User: The target is the universal stress protein in QAH/OAS sulfhydrylase 3'region-like from Liolophura japonica, possibly a single domain of it.

Target sequence: MAGQPTSGRTILVAIDGSQNSDNAFTWVLGNIFREGDNVVCVHSAEYKISSGFSDAVAISNMMKEEQERVGNLIAKYAQALKQNGVKGKSIKMEGMKAGEAIVQAAKDESAQIIVTGTRGLGTIRRTIIGSVSDYVVHHATCPVIIYRE

Starting nanobody, numbered sequentially along the chain: QVQLQESGGGLVMTGGSLRLSCAVSGRTSSILMTAWFRQAPGKEREFVSGMFWRTEDTYSADSVKDRFTISRDKTKNTVYLQMNSLKPEDTAVYYCAAQRVSVKPSSVGPEEFKYWGQGTQVTVSS

Co-folded model of the target and the binder:
Amino acid sequence: MAGQPTSGRTILVAIDGSQNSDNAFTWVLGNIFREGDNVVCVHSAEYKISSGFSDAVAISNMMKEEQERVGNLIAKYAQALKQNGVKGKSIKMEGMKAGEAIVQAAKDESAQIIVTGTRGLGTIRRTIIGSVSDYVVHHATCPVIIYRE
Amino acid sequence: QVQLQESGGGLVMTGGSLRLSCAVSGRTSSILMTAWFRQAPGKEREFVSGMFWRTEDTYSADSVKDRFTISRDKTKNTVYLQMNSLKPEDTAVYYCAAQRVSVKPSSVGPEEFKYWGQGTQVTVSS
Repeated sequence: MAGQPTSGRTILVAIDGSQNSDNAFTWVLGNIFREGDNVVCVHSAEYKISSGFSDAVAISNMMKEEQERVGNLIAKYAQALKQNGVKGKSIKMEGMKAGEAIVQAAKDESAQIIVTGTRGLGTIRRTIIGSVSDYVVHHATCPVIIYRE
Repeated sequence: QVQLQESGGGLVMTGGSLRLSCAVSGRTSSILMTAWFRQAPGKEREFVSGMFWRTEDTYSADSVKDRFTISRDKTKNTVYLQMNSLKPEDTAVYYCAAQRVSVKPSSVGPEEFKYWGQGTQVTVSS
């Protein structure tokens, strides 16, 4: 087998459109990133049909709005990588729970570091690990950074 | 966390040249863009020229784009402003500034720049 590449690492960053995930991304660039690193931003897309929707037009509109939101988020981070001069890409994962999606994306991309945030806390300031982050920590095969503001 | 220190200002005759230097230190991985601003007496700070830190893409204000060139020495973490064909209206305090990495589109308003040097005086005499 040919020798190992001499370039940097692949860092996987979970994104969800929140200010917390935006801050996690910029924190990675300022504190973790090294020249030659590859940054992959991943969003777990979930297209649920609400139990309160009963007609096909309403369901179709909800799915279209969610697809547009996800597309805009993916594009936002693709542009952010380009603007910051950072090698990488922005991808979506579908058809699985968020923790599973993050772990699978890390395997697919051969990530050497996973960065994920805490669950949105609202008024509960002391809770630092949510169910998604907990899943990732238990199932990842590489170091995990849990970003907390 | 990012410190900027300008040098190289001084007195120069109309038509002359001057090179300003900005030593950049601290956590440079957090820098999106460095830029030069200037402030003449009684005027607002105005953008002169900027350079994206990693890509080194540049652009300059229309009033100086044919005369001023921004550049960088990566080995010394130093940003330069080469000013040629200087005019009396170029007289100002010149500031080096830096903008942090961001997910939002960049812009060159002074409010977008978190880090500032102390400034260096450039005086262009007739």

Model: All structures and binding outcomes here are computed predictions, and none is a measurement.

User: The first step makes S102D and P105T in the binder's CDR3. What happens?

Model: The pair gives a large predicted loss. Beforehand, S102 makes a backbone hydrogen bond to the target's N84, and P105 just brushes the target's Q83. The variant cannot be placed reliably, so its contacts are unknown. Adding a charge or removing proline's rigidity could unsettle the loop. The starting design remains the running best.

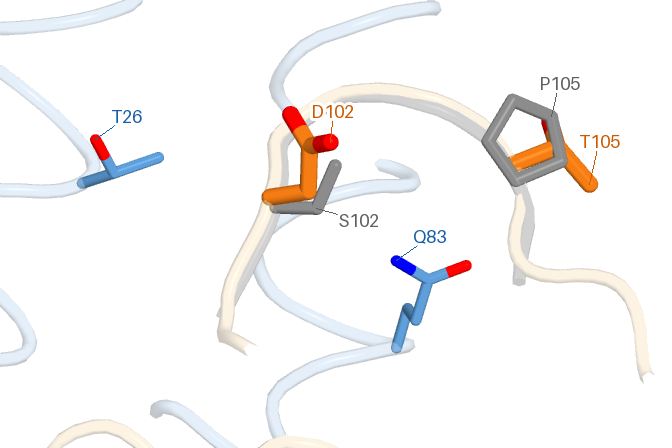
S102D and P105T near target T26 and Q83, with old side chains gray, new ones orange and target residues blue. In every panel, a dashed line is a polar contact in that particular model; the text goes by what most predictions agree on, which may be fewer bonds.

User: What about S29A and L32I in CDR1, with S106D in CDR3?

Model: Predicted binding is much weaker, and all three are dropped. In the running best, S29 hydrogen bonds to the backbone of target G30, L32 rests against target Q83 and N84, and S106 has a backbone bond to Q83. No dependable complex emerges for the variant. Alanine lacks the hydroxyl, isoleucine branches closer to the backbone and aspartate adds a charge, so any of them could contribute.

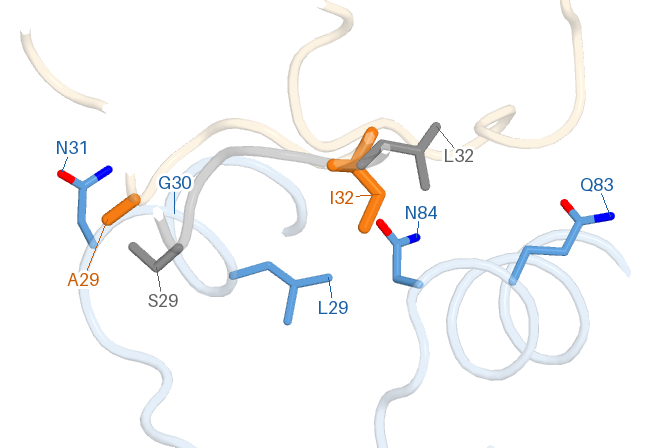
L32I and S29A with target L29, G30, N31, Q83 and N84.

User: And T28I in CDR1 together with S102T?

Model: This step is predicted to be neutral. Binder position 28 has no lasting contact as either residue. T102 keeps the backbone bond to target N84 and adds one to Q83, but that brings no net benefit in this combination. The running best is unchanged.

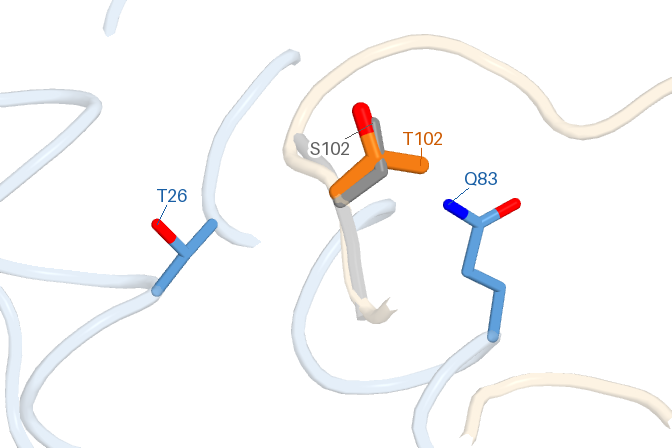
S102T beside target T26 and Q83.

User: How do R27G and S106K fare?

Model: Predicted affinity decreases, so neither is kept. In CDR1, R27 hydrogen bonds to target N31, whereas glycine has no side chain and makes no persistent contact. K106 only grazes target Q83, where serine has a backbone bond. Losing these polar links at two separate places plausibly explains the result.

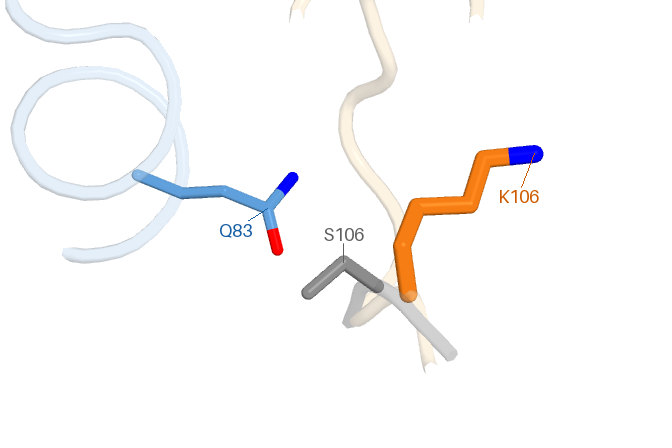
S106K next to target Q83.

User: Suppose the binder takes L32Y and P105R.

Model: The predicted effect is strongly negative, and the starting design stays. L32's fit against target Q83 and N84 and P105's light touch on Q83 give way to a complex too uncertain to interpret. Both replacements are bulkier, so crowding around this target helix is one possible cause.

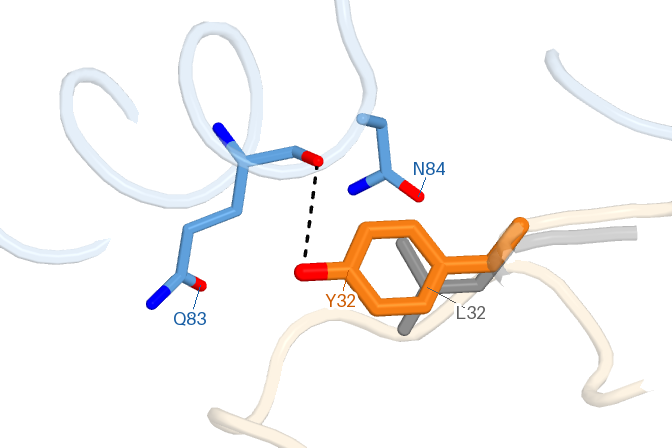
L32Y alongside target Q83 and N84.

User: What comes of R54L in CDR2, with V103A and K104N in CDR3?

Model: They are predicted to be highly deleterious and are discarded. R54 lies against target F33 and G85 and forms a salt bridge with E35, all in loops. V103 nestles among D22, F25, K76, Y77 and A80 on the target's helices, while K104 makes a backbone bond to Q83. The variant has no trustworthy placement. Leucine cannot form the salt bridge and alanine fills less space than valine, so two anchors may be compromised at once.

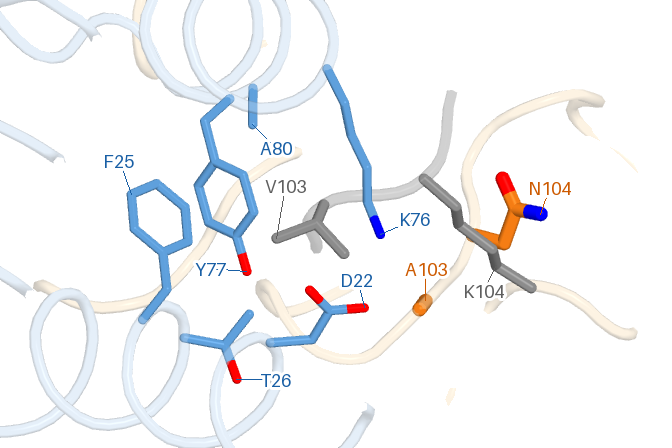
V103A and K104N, laid onto the earlier design's pose, with target D22, F25, T26, K76, Y77 and A80.

User: What if S102T is paired with F52Y in CDR2?

Model: That is a predicted gain, and both mutations enter the running best. T102 again makes backbone bonds to target Q83 and N84, where serine bonds only to N84. Its extra methyl group may help shape the loop. Y52 skims Q83 just as phenylalanine does, so the contacts do not explain why this pairing outperforms the one with T28I. Neither mutation can take sole credit.

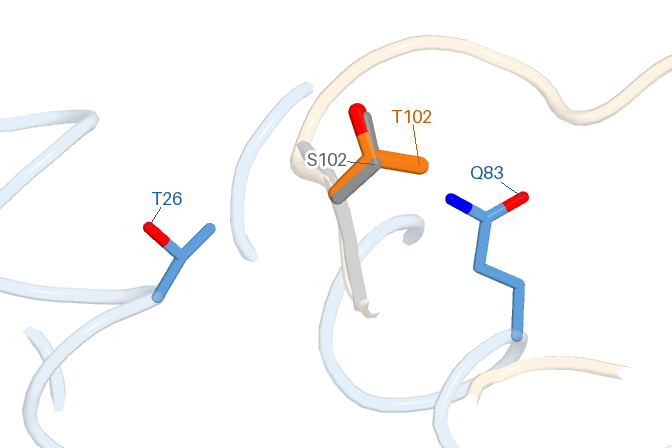
S102T with target T26 and Q83.

User: On that design, what do L32Y and S106D do?

Model: Predicted affinity decreases sharply, and the running best stands. The mutations alter L32's contact surface for target Q83 and N84 and the residue whose backbone bonds to Q83, leaving no credible binding mode. Each has appeared in another large predicted loss, but never alone.

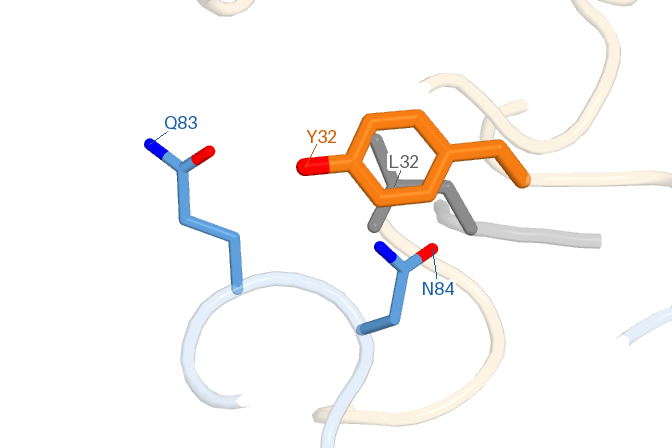
L32Y by target Q83 and N84.

User: And L32V with S106D?

Model: This is also a large predicted loss, so it is set aside. The model cannot settle on a complex, and the fate of the old contacts with target Q83 and N84 is unknown. Valine is smaller than leucine, so excess bulk at binder position 32 cannot explain all these results. That position may need leucine's particular shape, or D106 may be harmful in itself.

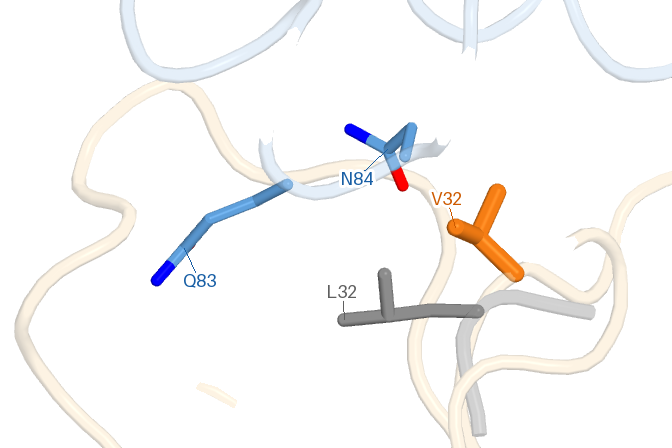
L32V near target Q83 and N84.

User: How about Y52N with S107G in CDR3?

Model: Predicted binding is weaker, and Y52 and S107 stay. N52 gains a hydrogen bond to the backbone of target Q83, which tyrosine only brushes, and binder position 107 has no regular contact either way. Meanwhile R54 leaves target F33 and G85, instead touching N84 and bonding to the backbone of target L29. The aromatic ring may help position R54, and the new bonds apparently do not compensate for the change.

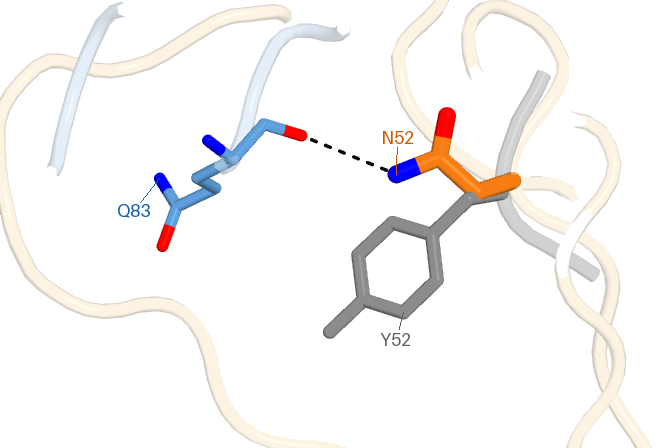
Y52N beside target Q83.

User: What do R27T and Y52I give?

Model: The predicted effect is strongly negative, and the pair is rejected. T27 loses arginine's hydrogen bond to target N31 and only grazes G30. I52 touches Q83 as lightly as tyrosine does, but binder L32 loses Q83, and R54 loses G85 while bonding to the backbone of target L29. R54 has now shifted with both nonaromatic replacements at 52, suggesting that the ring supports its neighbors.

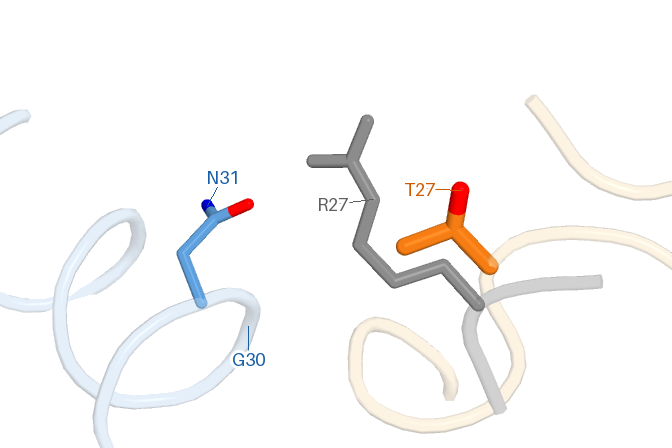
R27T with target G30 and N31.

User: The next step combines S29L with the reversion T102S.

Model: It brings a predicted loss, leaving the running best as it is. Binder S29 both touches target G30 and hydrogen bonds to its backbone. Leucine keeps the touch but has no polar group for the bond. S102 retains the backbone bond to target N84 and gives up the one to Q83. Either missing link could matter.

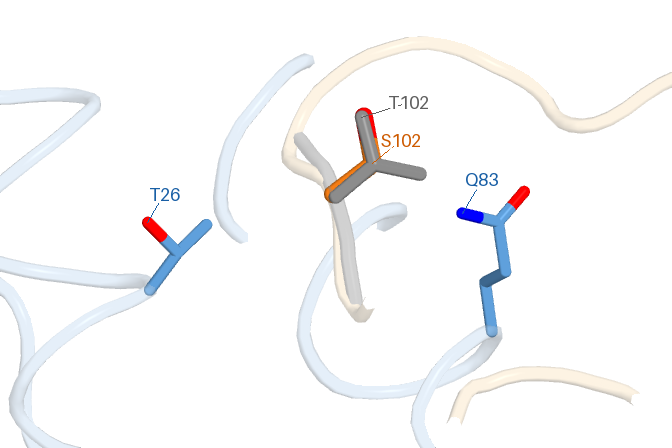
T102S near target T26 and Q83.

User: What is the result of L32F and S106N?

Model: Predicted binding is far weaker, and neither is carried forward. F32 still meets target N84 but loses Q83, and binder V101 loses its contact with N84. N106 hydrogen bonds to Q83 in place of serine's backbone bond. The larger ring may disturb the close fit of CDR1 and CDR3 around this helix end, although asparagine could share the blame.

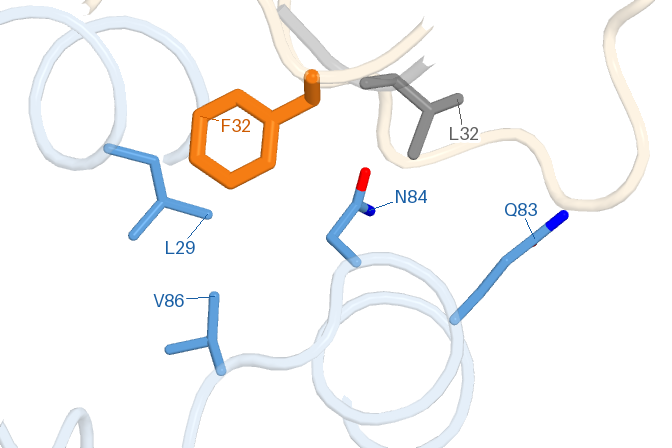
L32F among target L29, Q83, N84 and V86.

User: And S29R with S106Q?

Model: Together they are predicted to be deleterious, so both serines remain. R29 trades the bond to target G30's backbone for one to F33's backbone and lies along G30 and N31. Q106 preserves the backbone bond to Q83. These contacts do not explain the decline, though confining long, flexible side chains may carry a cost.

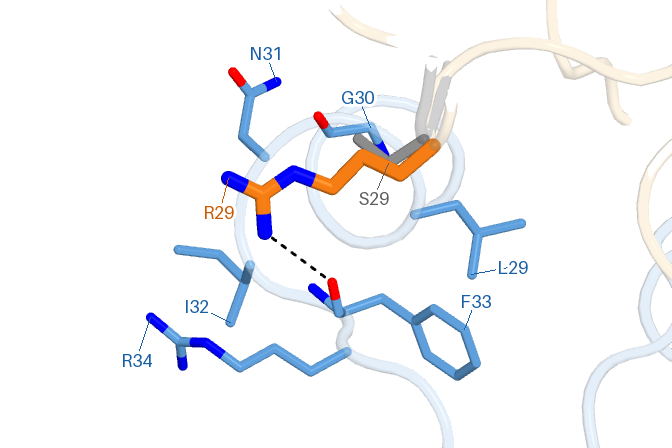
S29R with target L29, G30, N31, I32, F33 and R34.

User: At the same positions, what about S29N and S106A?

Model: Predicted affinity increases, and the running best takes both. N29 stays against target G30 and moves its hydrogen bond to the backbone of F33, reaching the same partner as arginine with a shorter, uncharged side chain. A106 keeps the backbone bond to Q83, so that link does not need serine's hydroxyl. Compact residues seem to suit both sites, though their contributions cannot be separated.

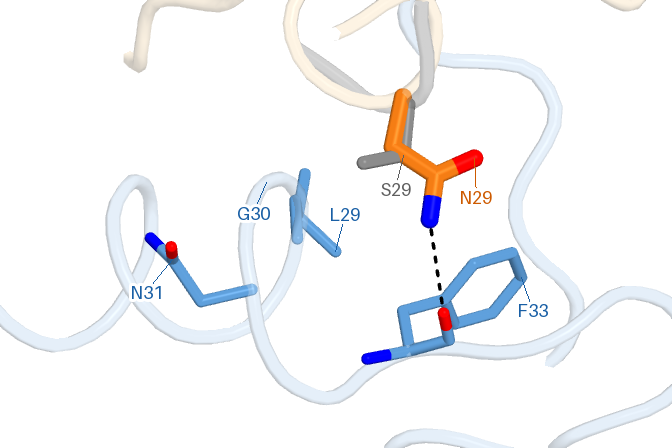
S29N with target L29, G30, N31 and F33.

User: What follows from R27I and A106I?

Model: The predicted effect is negative, so they are not adopted. I27 cannot make arginine's hydrogen bond to target N31 and merely skims G30. I106 presses against Q83 but loses the backbone bond, and binder L32 loses Q83 too. Hydrophobic bulk appears to be a poor substitute for these polar links.

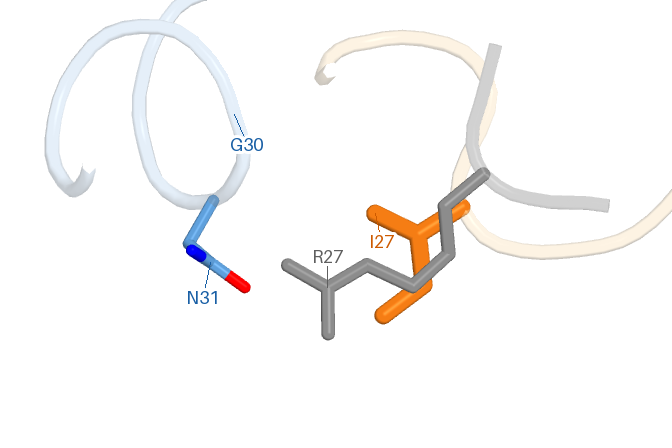
R27I beside target G30 and N31.

User: How does the binder respond to N29R, V101P and T102S?

Model: With a large predicted loss, so the running best holds. R29 keeps asparagine's contacts and adds a touch and a hydrogen bond at target N31. In CDR3, V101 touches target T26, L29 and N84, but proline retains only L29. S102 keeps both backbone bonds here, so the one to Q83 does not require threonine. Proline's reduced contact and constrained backbone make it a likely contributor, though it is not tested alone.

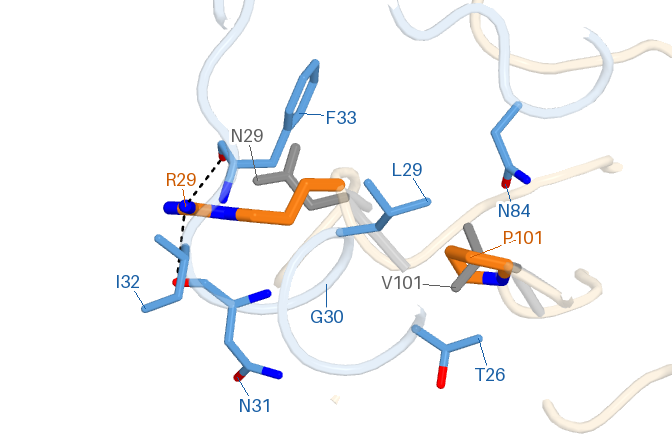
N29R and V101P with target T26, L29, G30, N31, I32, F33 and N84.

User: What about R27N and S30L in CDR1, plus S107G?

Model: These are predicted to be beneficial, and all three join the running best. N27 replaces the bond to target N31 with one to the backbone of G30, and binder N29 gains a bond to the backbone of target L29. L30 only grazes G30, as serine does, and G107 still has no lasting contact. Better pairing of CDR1 with the target's backbone may account for the gain, but no mutation is isolated.

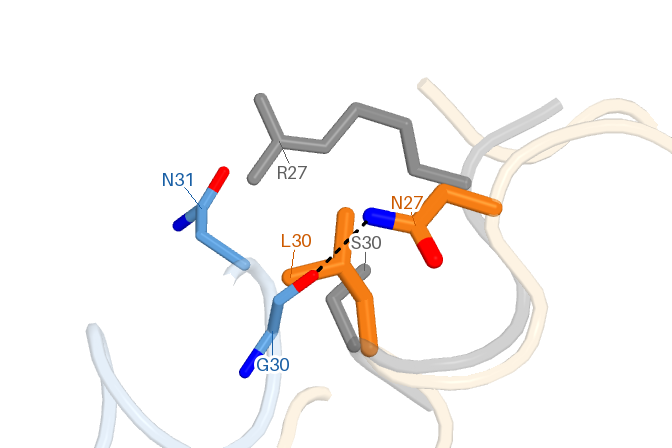
R27N and S30L near target G30 and N31.

User: Which design is best overall?

Model: The one just formed, carrying R27N, S29N, S30L, F52Y, S102T, S106A and S107G. Its predicted binding is much stronger than the starting design's, and its interface is modelled with confidence.

Final sequence: QVQLQESGGGLVMTGGSLRLSCAVSGNTNLILMTAWFRQAPGKEREFVSGMYWRTEDTYSADSVKDRFTISRDKTKNTVYLQMNSLKPEDTAVYYCAAQRVTVKPAGVGPEEFKYWGQGTQVTVSS

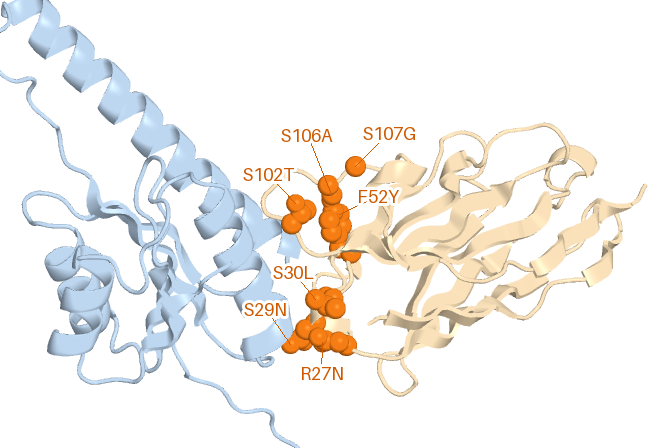
The whole final complex, with the target pale blue, the binder pale orange and side chains that differ from the start as orange spheres.

User: So what does this target want from a binder?

Model: The predictions favor a CDR3 that combines compact hydrophobic side chains with backbone hydrogen bonds. Binder V101 covers target T26, L29 and N84, and V103 sits among D22, F25, K76, Y77 and A80. T102 bonds to target N84, while K104 and A106 bond to Q83, with a small, uncharged residue preferred at 106.

In CDR1, they favor short polar side chains at 27 and 29, where asparagines reach the backbone of target L29, G30 and F33, and leucine at 32 against Q83 and N84. In CDR2, they favor an aromatic residue at 52 and arginine at 54, which pairs with target E35 and lies against F33, N84 and G85.

The changes to avoid are replacing binder L32, putting charge or bulk at 106, removing hydrogen bonding at 27 or 29, putting arginine at 29, and disturbing R54, V101, V103 or P105. Every step changes several residues, so these predicted preferences are inferred from combinations.